Engineer: A tryptophan sits on a loop at the edge of this mostly helical site. The target is the C-terminal domain-containing protein of V1 ATPase subunit H from Pancrustacea, and the binder is a 63-residue, three-helix minibinder.

Target sequence: MLSSLLPSNLIDVFSIIPILADILSDSVKEKVTRIILAVFRNLIEKPEEPAIAKEHCIAMVQSKVLKQLSILEQRKFDDEDIVEDVEFLNEKLQASVQDLSSFDEYATELKSGRLEWSPVHRSAPFWRENASRLNEKNYELLKILIHLLETSSDPLVLSVASFDIGEYVRHYPRGKQ

Starting binder: PETARDLPERALDIARRRLRELGKGDESSLIRRARRSARSPEERRRASIYLRIFLRRYGDFRR

Structure prediction before any mutation:
């Protein structure tokens, strides 16, 4: 028997989300479905800090909860709480998909080296929410911007990269005070 | 080597230097070159707007 340590006294919320998503993906009874959806809703509504609720939404998206919600929408349920919770979760998780898509698009553009004035560079919400992520993986994306600034002969690339550095500096250092 | 600058500030200095080189120290020349790189009238206008925002905040070209 494989020994598994179930550190329930040390389990964080991010360990529970994939487990519940897996259970939800099985053909489970309506009462189990209601309980899992209620737990997911609480994980979004109960945190006092919006950043924590957002991280929970991202974890749910990464666990393919949106796919399960679409399947549940095609079923008929007697319990109105299920219908309400599916609507709530769809709204919150779709917003999180948009945020993830925008950052992934930005990172992809930077790594391609072919910058242009796409909407993401000019978006104040993007920089407010994502500027600190340029520090991830030992400043991976910031170093790409610097590399482009040092090596590119394309006026467009230099212009966009310079603007991005300016927006990054405006949003990142302020957050550390 | 012991006075390593914060990476964000070094990036900003590099950006200033590269834009100064691109425009040869002249803001009008810089804007003109950036506009030439744009692929549409809309992108050309965007380049002008956002480059000027950067230069107003950080550029040596303020004039």
């Amino acid at each position: 028997m494989l020994s598994s340590l179930l550190p329930s006294n040390l389990i964080d919320v991010f360990s529970i989300i994939p487990i519940l998503a897996d259970i939800l993906s099985d053909s489970v009874k309506e009462k189990v479905t209601r309980i899992i959806l209620a737990v997911f809703r609480n994980l979004i509504e109960k945190p006092e800090e919006p950043a924590i609720a957002k991280e929970h939404c991202i974890a749910m998206v990464q666990s393919k909860v949106l796919k399960q919600l679409s399947i549940l929408e095609q079923r008929k349920f007697d319990d109105e709480d299920i219908v309400e919770d599916v609507e709530f979760l769809n709204e919150k998780l779709q917003a999180s998909v948009q945020d993830l898509s925008s950052f992934d698009e930005y990172a992809t553009e930077l790594k391609s080296g072919r910058l242009e004035w796409s909407p993401v560079h000019r978006s104040a919400p993007f920089w407010r929410e994502n500027a600190s992520r340029l520090n991830e993986k030992n400043y991976e994306l910031l170093k790409i911007l610097i590399h482009l600034l040092e090596t590119s002969s394309d006026p467009l690339v230099l212009s966009v990269a310079s603007f991005d550095i300016g927006e990054y500096v405006r949003h990142y250092p302020r957050g550390k005070q | 080597p012991e006075t390593a600058r914060d990476l964000p500030e070094r990036a900003l200095d590099i950006a200033r230097r590269r834009l100064r080189e691109l425009g040869k120290g002249d803001e009008s020349s810089l804007i003109r070159r950036a506009r030439r790189s744009a692929r549409s009238p809309e992108e050309r206008r965007r380049a002008s707007i956002y480059l000027r925002i950067f230069l107003r905040r950080y550029g040596d070209f303020r004039r």

Analyst: That is the target's Trp117. The binder's third helix lies against it and Phe163, while the first helix runs past Ile146, Leu149 and Ile165. Every residue we number above 100 belongs to the target, and the rest belong to the binder. All the structures and binding effects here are computed, not measured.

Engineer: What binding outcome is expected for E9Q+A11G?

Analyst: Probably improved binding, so this mutant becomes the current lead. Position 9 in the first helix has no stable target contact before or after. Ala11 rests against Ile146 and Ile165, whereas glycine only grazes them and Leu149. Leu12 also loses its packing on Ile165, and Arg18 its packing on Leu149. These thinner contacts don't explain the gain, and neither mutation can be credited alone.

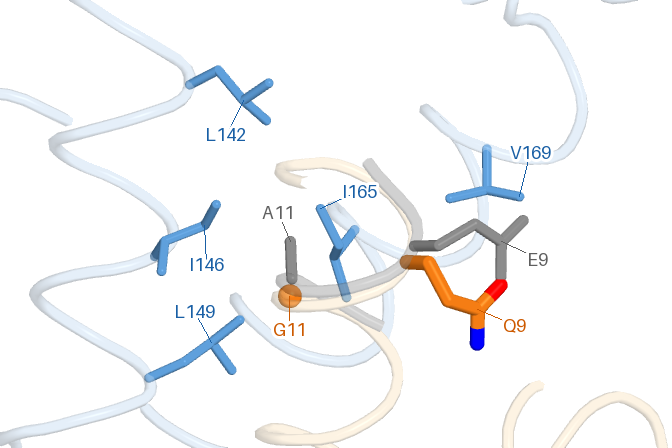
A11G and E9Q, with old side chains in gray, new ones in orange, and target residues including Ile146, Leu149 and Ile165 in blue. The close-ups each come from a single predicted structure, whose polar contacts are dashed; only those that persist from model to model count as bonds in the text.

Engineer: What is the effect of R57M+Y58F?

Analyst: Negative, and strongly so in the prediction. In the third helix, Met57 still leans on Arg170 but cannot form Arg57's salt bridge to Glu167. Phe58 stays against Gly166 and reaches Arg170, but lacks the hydroxyl for a hydrogen bond to the Gly166 backbone. Greasy contact seems a poor substitute for these polar links.

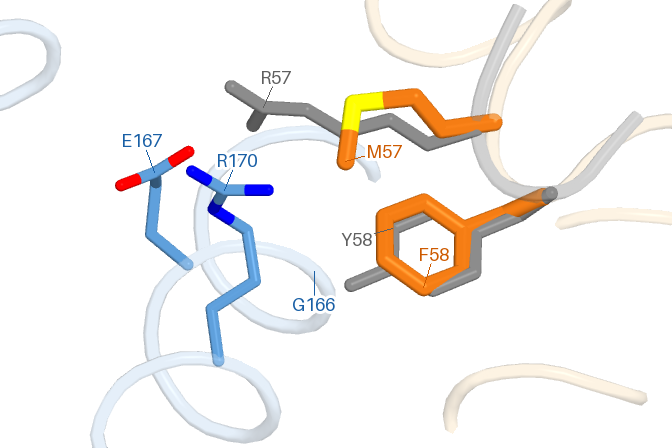
R57M and Y58F beside target Gly166, Glu167 and Arg170.

Engineer: Is A34W+A47G a gain or a loss, in your view?

Analyst: Seemingly a large loss in predicted binding. Ala34 in the second helix only brushes Pro155 and Ser159, while tryptophan reaches Trp117, Pro155 and Leu156. Position 47 grazes Trp117 either way. The added contact doesn't account for the result, though the big ring may crowd the interface, or glycine may loosen the third helix.

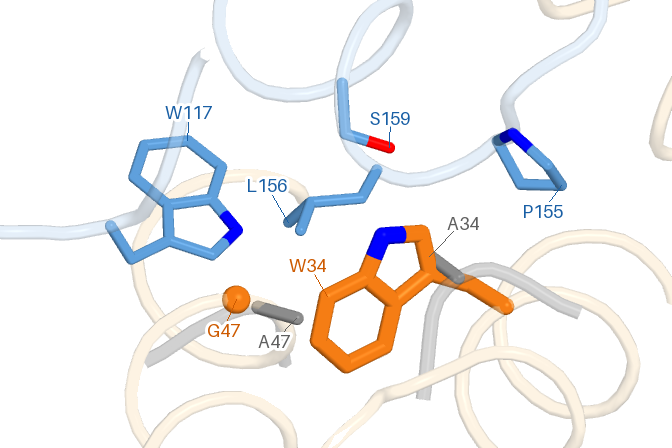
A34W and A47G with target Trp117, Pro155, Leu156 and Ser159.

Engineer: Which way does affinity move with R57Q?

Analyst: Downward, in the prediction. Glutamine gives up both the Glu167 salt bridge and the contact with Arg170. With the mutation isolated, I infer that arginine's reach and charge are worth having, despite the like charge of Arg170 nearby.

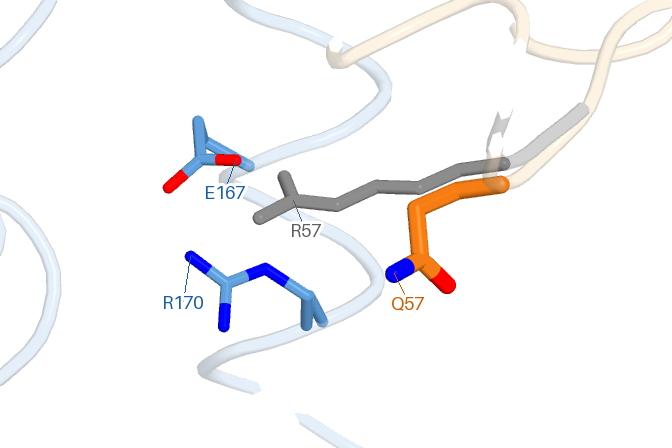
R57Q near target Glu167 and Arg170.

Engineer: Would ordering P8G+S28R give me a better binder than the current lead?

Analyst: Yes, a better one is predicted, and it takes over with E9Q+A11G retained. Pro8 sits against Tyr168, which glycine only skims. Ala4 now meets Tyr172 and forms a backbone hydrogen bond to Tyr139, although Leu7 leaves Lys143. Removing proline may let the start of the first helix settle differently. Position 28 has no lasting target contact as serine or arginine, but its contribution can't be excluded.

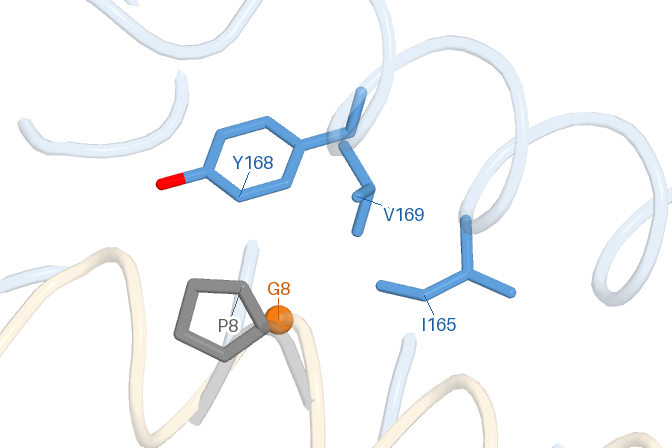
P8G alongside target Ile165, Tyr168 and Val169.

Engineer: Weaker or stronger with L22K+L51D?

Analyst: Much weaker, as modelled. Lys22 keeps the leucine's contact with Pro155 and adds a hydrogen bond to Ser159. Asp51 also bonds to Ser159, where Leu51 simply nestles against it. Meanwhile Ser37 loses its packing on Pro155 and Leu156, and Ile53 leaves Phe163. Taking charged groups out of water is costly, and the new bonds may not repay that.

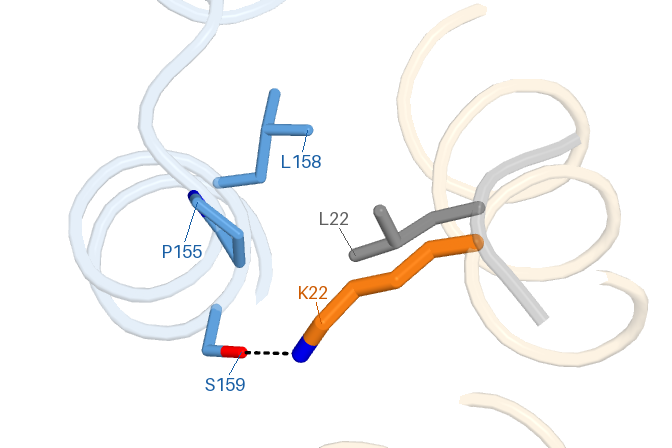
L22K near target Pro155, Leu158 and Ser159.

Engineer: What outcome do you expect from L19Y+A38S?

Analyst: Probably much diminished binding. Leu19 in the first helix fits against Leu158 and Ser162, but tyrosine keeps only Ser162. Loop position 38 grazes Leu156 in both forms. Ala15 also loses Leu149, Leu22 trades Pro155 for Leu158, and Arg39 loses its salt bridge to Asp154. The larger ring may be displacing its neighbours.

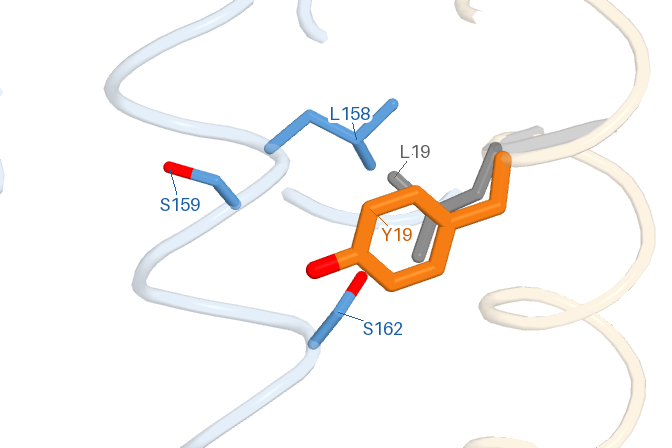
L19Y with target Leu158, Ser159 and Ser162.

Engineer: And the effect of L12N+L22Y?

Analyst: Negative, by a wide computed margin. In the current lead, Leu12 lies lightly against Ile165 and Gly166, and Leu22 covers Pro155. The mutant has no reliable predicted pose, so its contacts can't explain anything. Losing these leucines could disturb the binder's own fold as well as the interface.

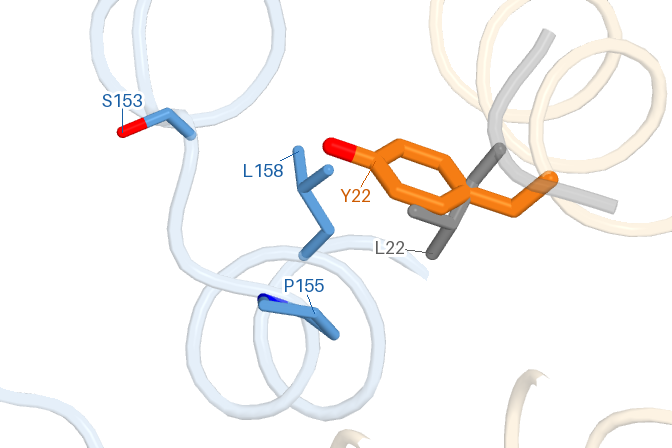
L22Y near target Ser153, Pro155 and Leu158.

Engineer: Do you see R46W+Y50W as a gain or a loss?

Analyst: Seemingly a loss for predicted binding. Both third-helix positions still meet Trp117 and Arg122, and position 50 still meets Phe163. The like-charge pairing of Arg46 with Arg122 disappears, but so do Leu19's contact with Leu158 and Ile53's with Phe163. Two tryptophans a turn apart may be too bulky here.

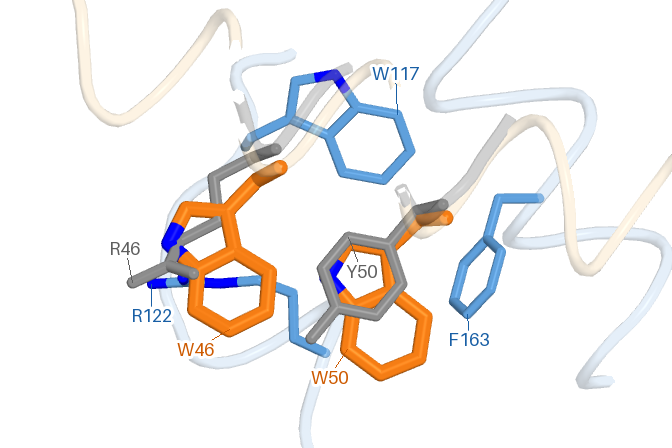
R46W and Y50W against target Trp117, Arg122 and Phe163.

Engineer: Where does affinity go with R46A?

Analyst: Upward, by the prediction, and R46A joins the earlier mutations in the current lead. Alanine still touches Trp117 and Arg122, without placing a positive charge beside Arg122. Relief of that repulsion is the likely reason. Trp46 also removes the charge, but brings bulk and comes paired with Y50W, either of which could mask the benefit.

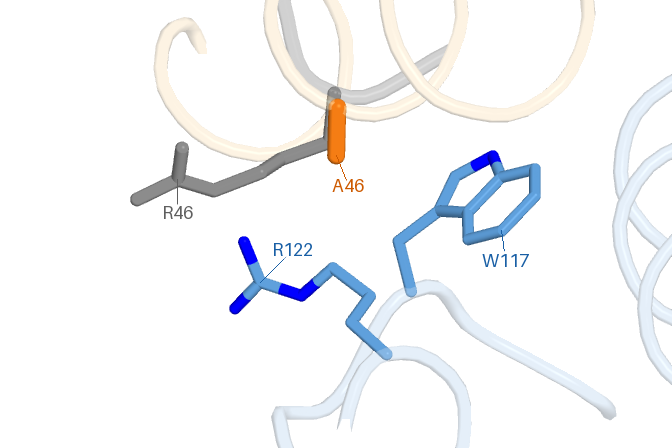
R46A next to target Trp117 and Arg122.

Engineer: If I order L7W+G11V, do I get a better binder?

Analyst: No, a far worse one is predicted. Trp7 keeps the leucine's contacts with Tyr139, Leu142 and Ile146 and adds Lys143. Val11 presses on Ile146 and Ile165, which glycine only skims. However, Arg18 loses its hydrogen bond to the Glu150 backbone, even as it regains packing on Leu149. The extra bulk may shift the first helix.

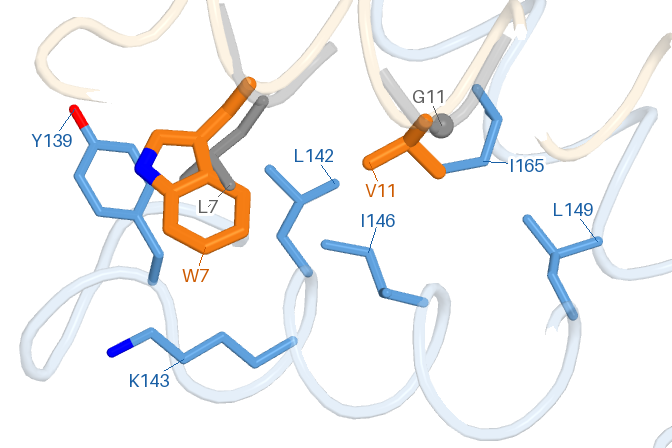
L7W and G11V among target Tyr139, Leu142, Lys143, Ile146 and Ile165.

Engineer: Is the binder weaker or stronger with R33V+E43A?

Analyst: Neither, as modelled, so the current lead stays. Val33 in the second helix sits more firmly on Pro155 than arginine does. Ala43 removes a negative charge near Glu116, but keeps little of the glutamate's contact with Trp117, and Ile53 leaves Phe163. Small gains and losses may cancel.

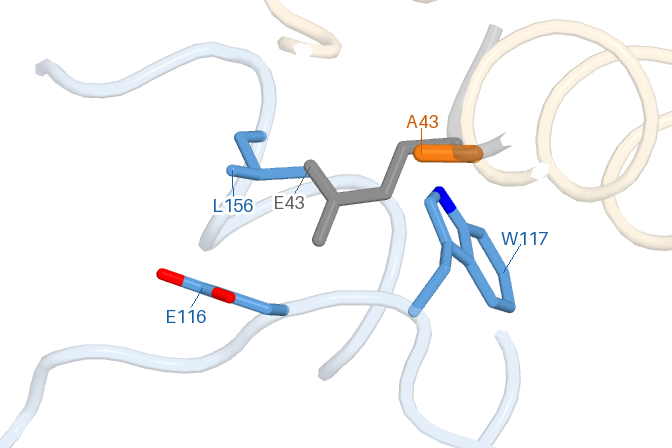
E43A near target Glu116, Trp117 and Leu156.

Engineer: What is the expected outcome of L19Q+R57K?

Analyst: Probably a steep drop in binding. Glutamine puts a polar group where Leu19 meets Leu158 and Ser162. Lysine keeps the charge that pairs Arg57 with Glu167, but is shorter and has fewer hydrogen-bond donors. No trustworthy pose emerges, so I can't say which contacts survive or which mutation is responsible.

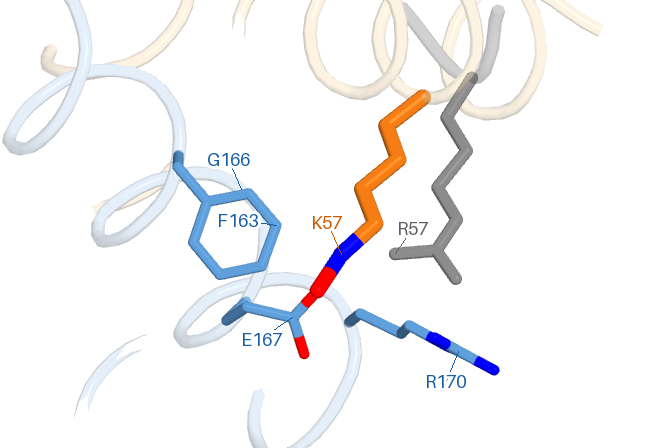
R57K with target Phe163, Gly166, Glu167 and Arg170.

Engineer: Give me a word for the effect of S37F+F54N.

Analyst: Negative, heavily so in the prediction. In the current lead, Ser37 of the second helix tucks against Pro155 and Leu156 and hydrogen-bonds to the Leu156 backbone. Phe54 of the third covers Ser162, Phe163 and Gly166. This pose is also too uncertain to read, but the mutant enlarges a small hydrogen-bonding residue and removes a broad nonpolar ring, and either could hurt.

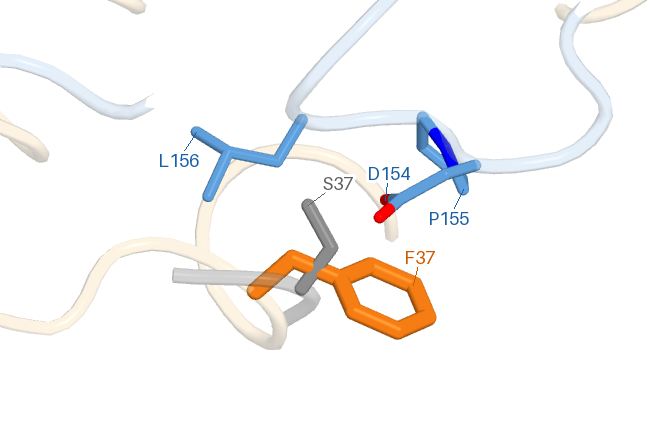
S37F near target Asp154, Pro155 and Leu156.

Engineer: Would you call A34G a gain or a loss?

Analyst: Seemingly a large loss, as computed. Ala34 only brushes Ser159, glycine makes no steady contact, and Phe54 comes away from Phe163. That is a big effect for one methyl group, so alanine may be supporting the binder's helix or core. The tryptophan mutant is also consistent with a need for a small, helix-favoring residue.

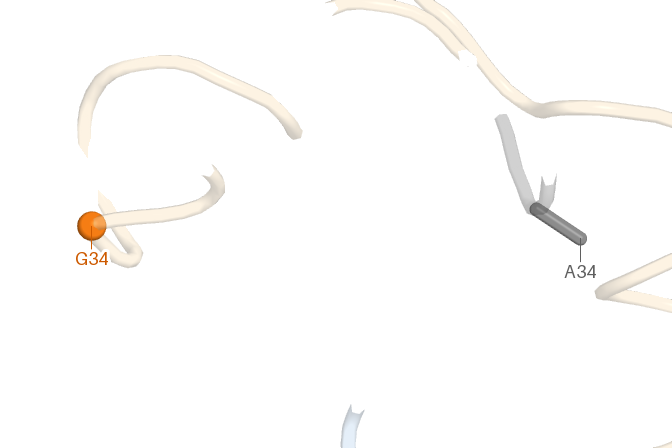
A34G with the old binder laid onto the new pose, and no target residue close enough to draw.

Engineer: In which direction does S37D+R57H move affinity?

Analyst: Sharply downward, in the prediction. Asp37 loses the serine's packing and backbone hydrogen bond, and sits near the like-charged Asp154. His57 holds on to neither Glu167 nor Arg170. Ile53 and Phe54 both leave Phe163, and Leu12's new contacts with Ile165 and Val169 apparently don't compensate.

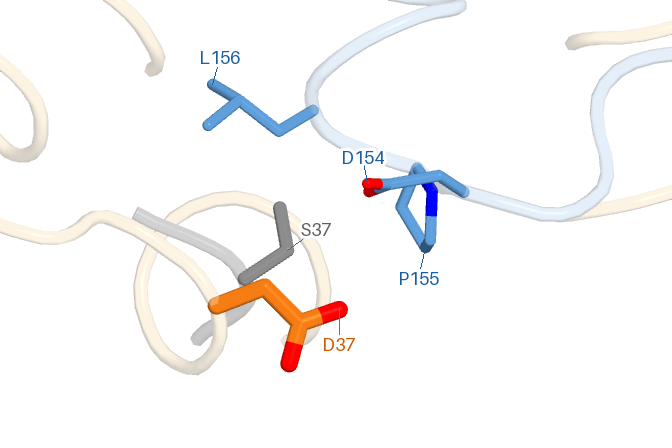
S37D beside target Asp154, Pro155 and Leu156.

Engineer: Would ordering S37N+F54Y get me a better binder?

Analyst: No, the expectation is a much worse one. Neither Asn37 nor Tyr54 keeps a stable target contact, so the serine's hold on Pro155 and Leu156 goes, as does the ring's on Ser162, Phe163 and Gly166. Tyr58 also loses its hydrogen bond to Gly166. Both sites may be too snug for even modest additions, though the pair doesn't separate them.

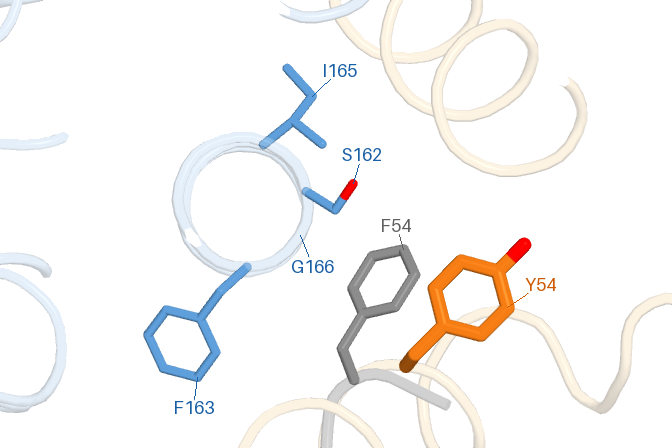
F54Y with target Ser162, Phe163, Ile165 and Gly166.

Engineer: Weaker or stronger with I14V+E43Q?

Analyst: Neither, as predicted, and the current lead is kept. Val14 in the first helix meets Leu149 and Glu150 just as isoleucine does. Gln43 removes the like charge near Glu116, stays against Trp117 and hydrogen-bonds to its backbone. That looks favorable but brings no clear net gain.

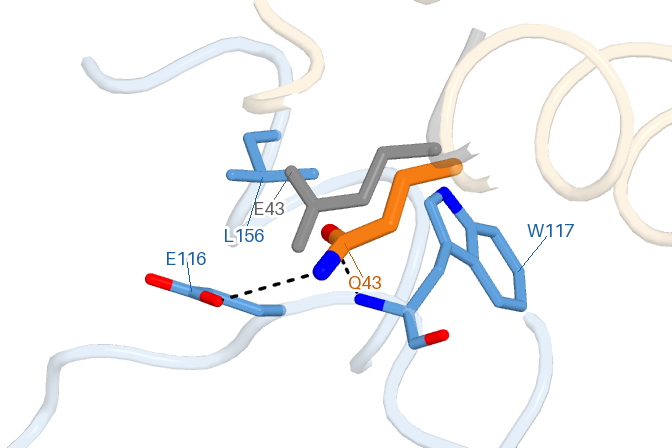
E43Q beside target Glu116, Trp117 and Leu156.

Engineer: Which design comes out best overall?

Analyst: The one carrying P8G+E9Q+A11G+S28R+R46A. It is predicted to bind far better than the starting design, with a confidently modelled interface.

Final binder: PETARDLGQRGLDIARRRLRELGKGDERSLIRRARRSARSPEERRAASIYLRIFLRRYGDFRR

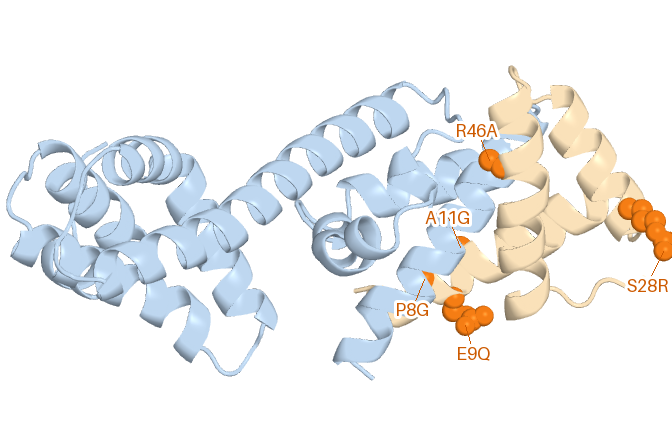
The whole final complex, with the target in pale blue, the binder in pale orange and side chains that differ from the start as orange spheres.

Engineer: So what does this target want from a binder?

Analyst: The predictions favor close-fitting nonpolar side chains, anchored by well-placed polar ones. On the first helix, that means Leu7 against Tyr139, Leu142 and Ile146, Leu19 against Leu158, and Leu22 on Pro155, with Arg18 bonding to the backbone of Leu149, Glu150 and Ser152. On the third, Tyr50 spans Trp117, Arg122 and Phe163, Leu51 covers Ser159, and Phe54 lies over Ser162, Phe163 and Gly166.

The other polar anchors are Ser37 at the Leu156 backbone, Tyr58 at the Gly166 backbone, and salt bridges from Arg57 to Glu167, Arg39 to Glu116 and Asp154, and Glu42 to Arg122. Small residues are favored at 8, 11, 34 and 46, while 14, 33 and 43 appear tolerant.

The clearest things to avoid, each shown by a single mutation, are arginine at 46 beside Arg122, glycine at 34, and trading Arg57 for glutamine. Paired mutations argue more tentatively against bulk at 7, 11, 19, 37 and 50, and against polar replacements for Leu19, Leu22, Leu51 or Phe54. On this surface, the predictions favor preserving the fit over simply adding contact.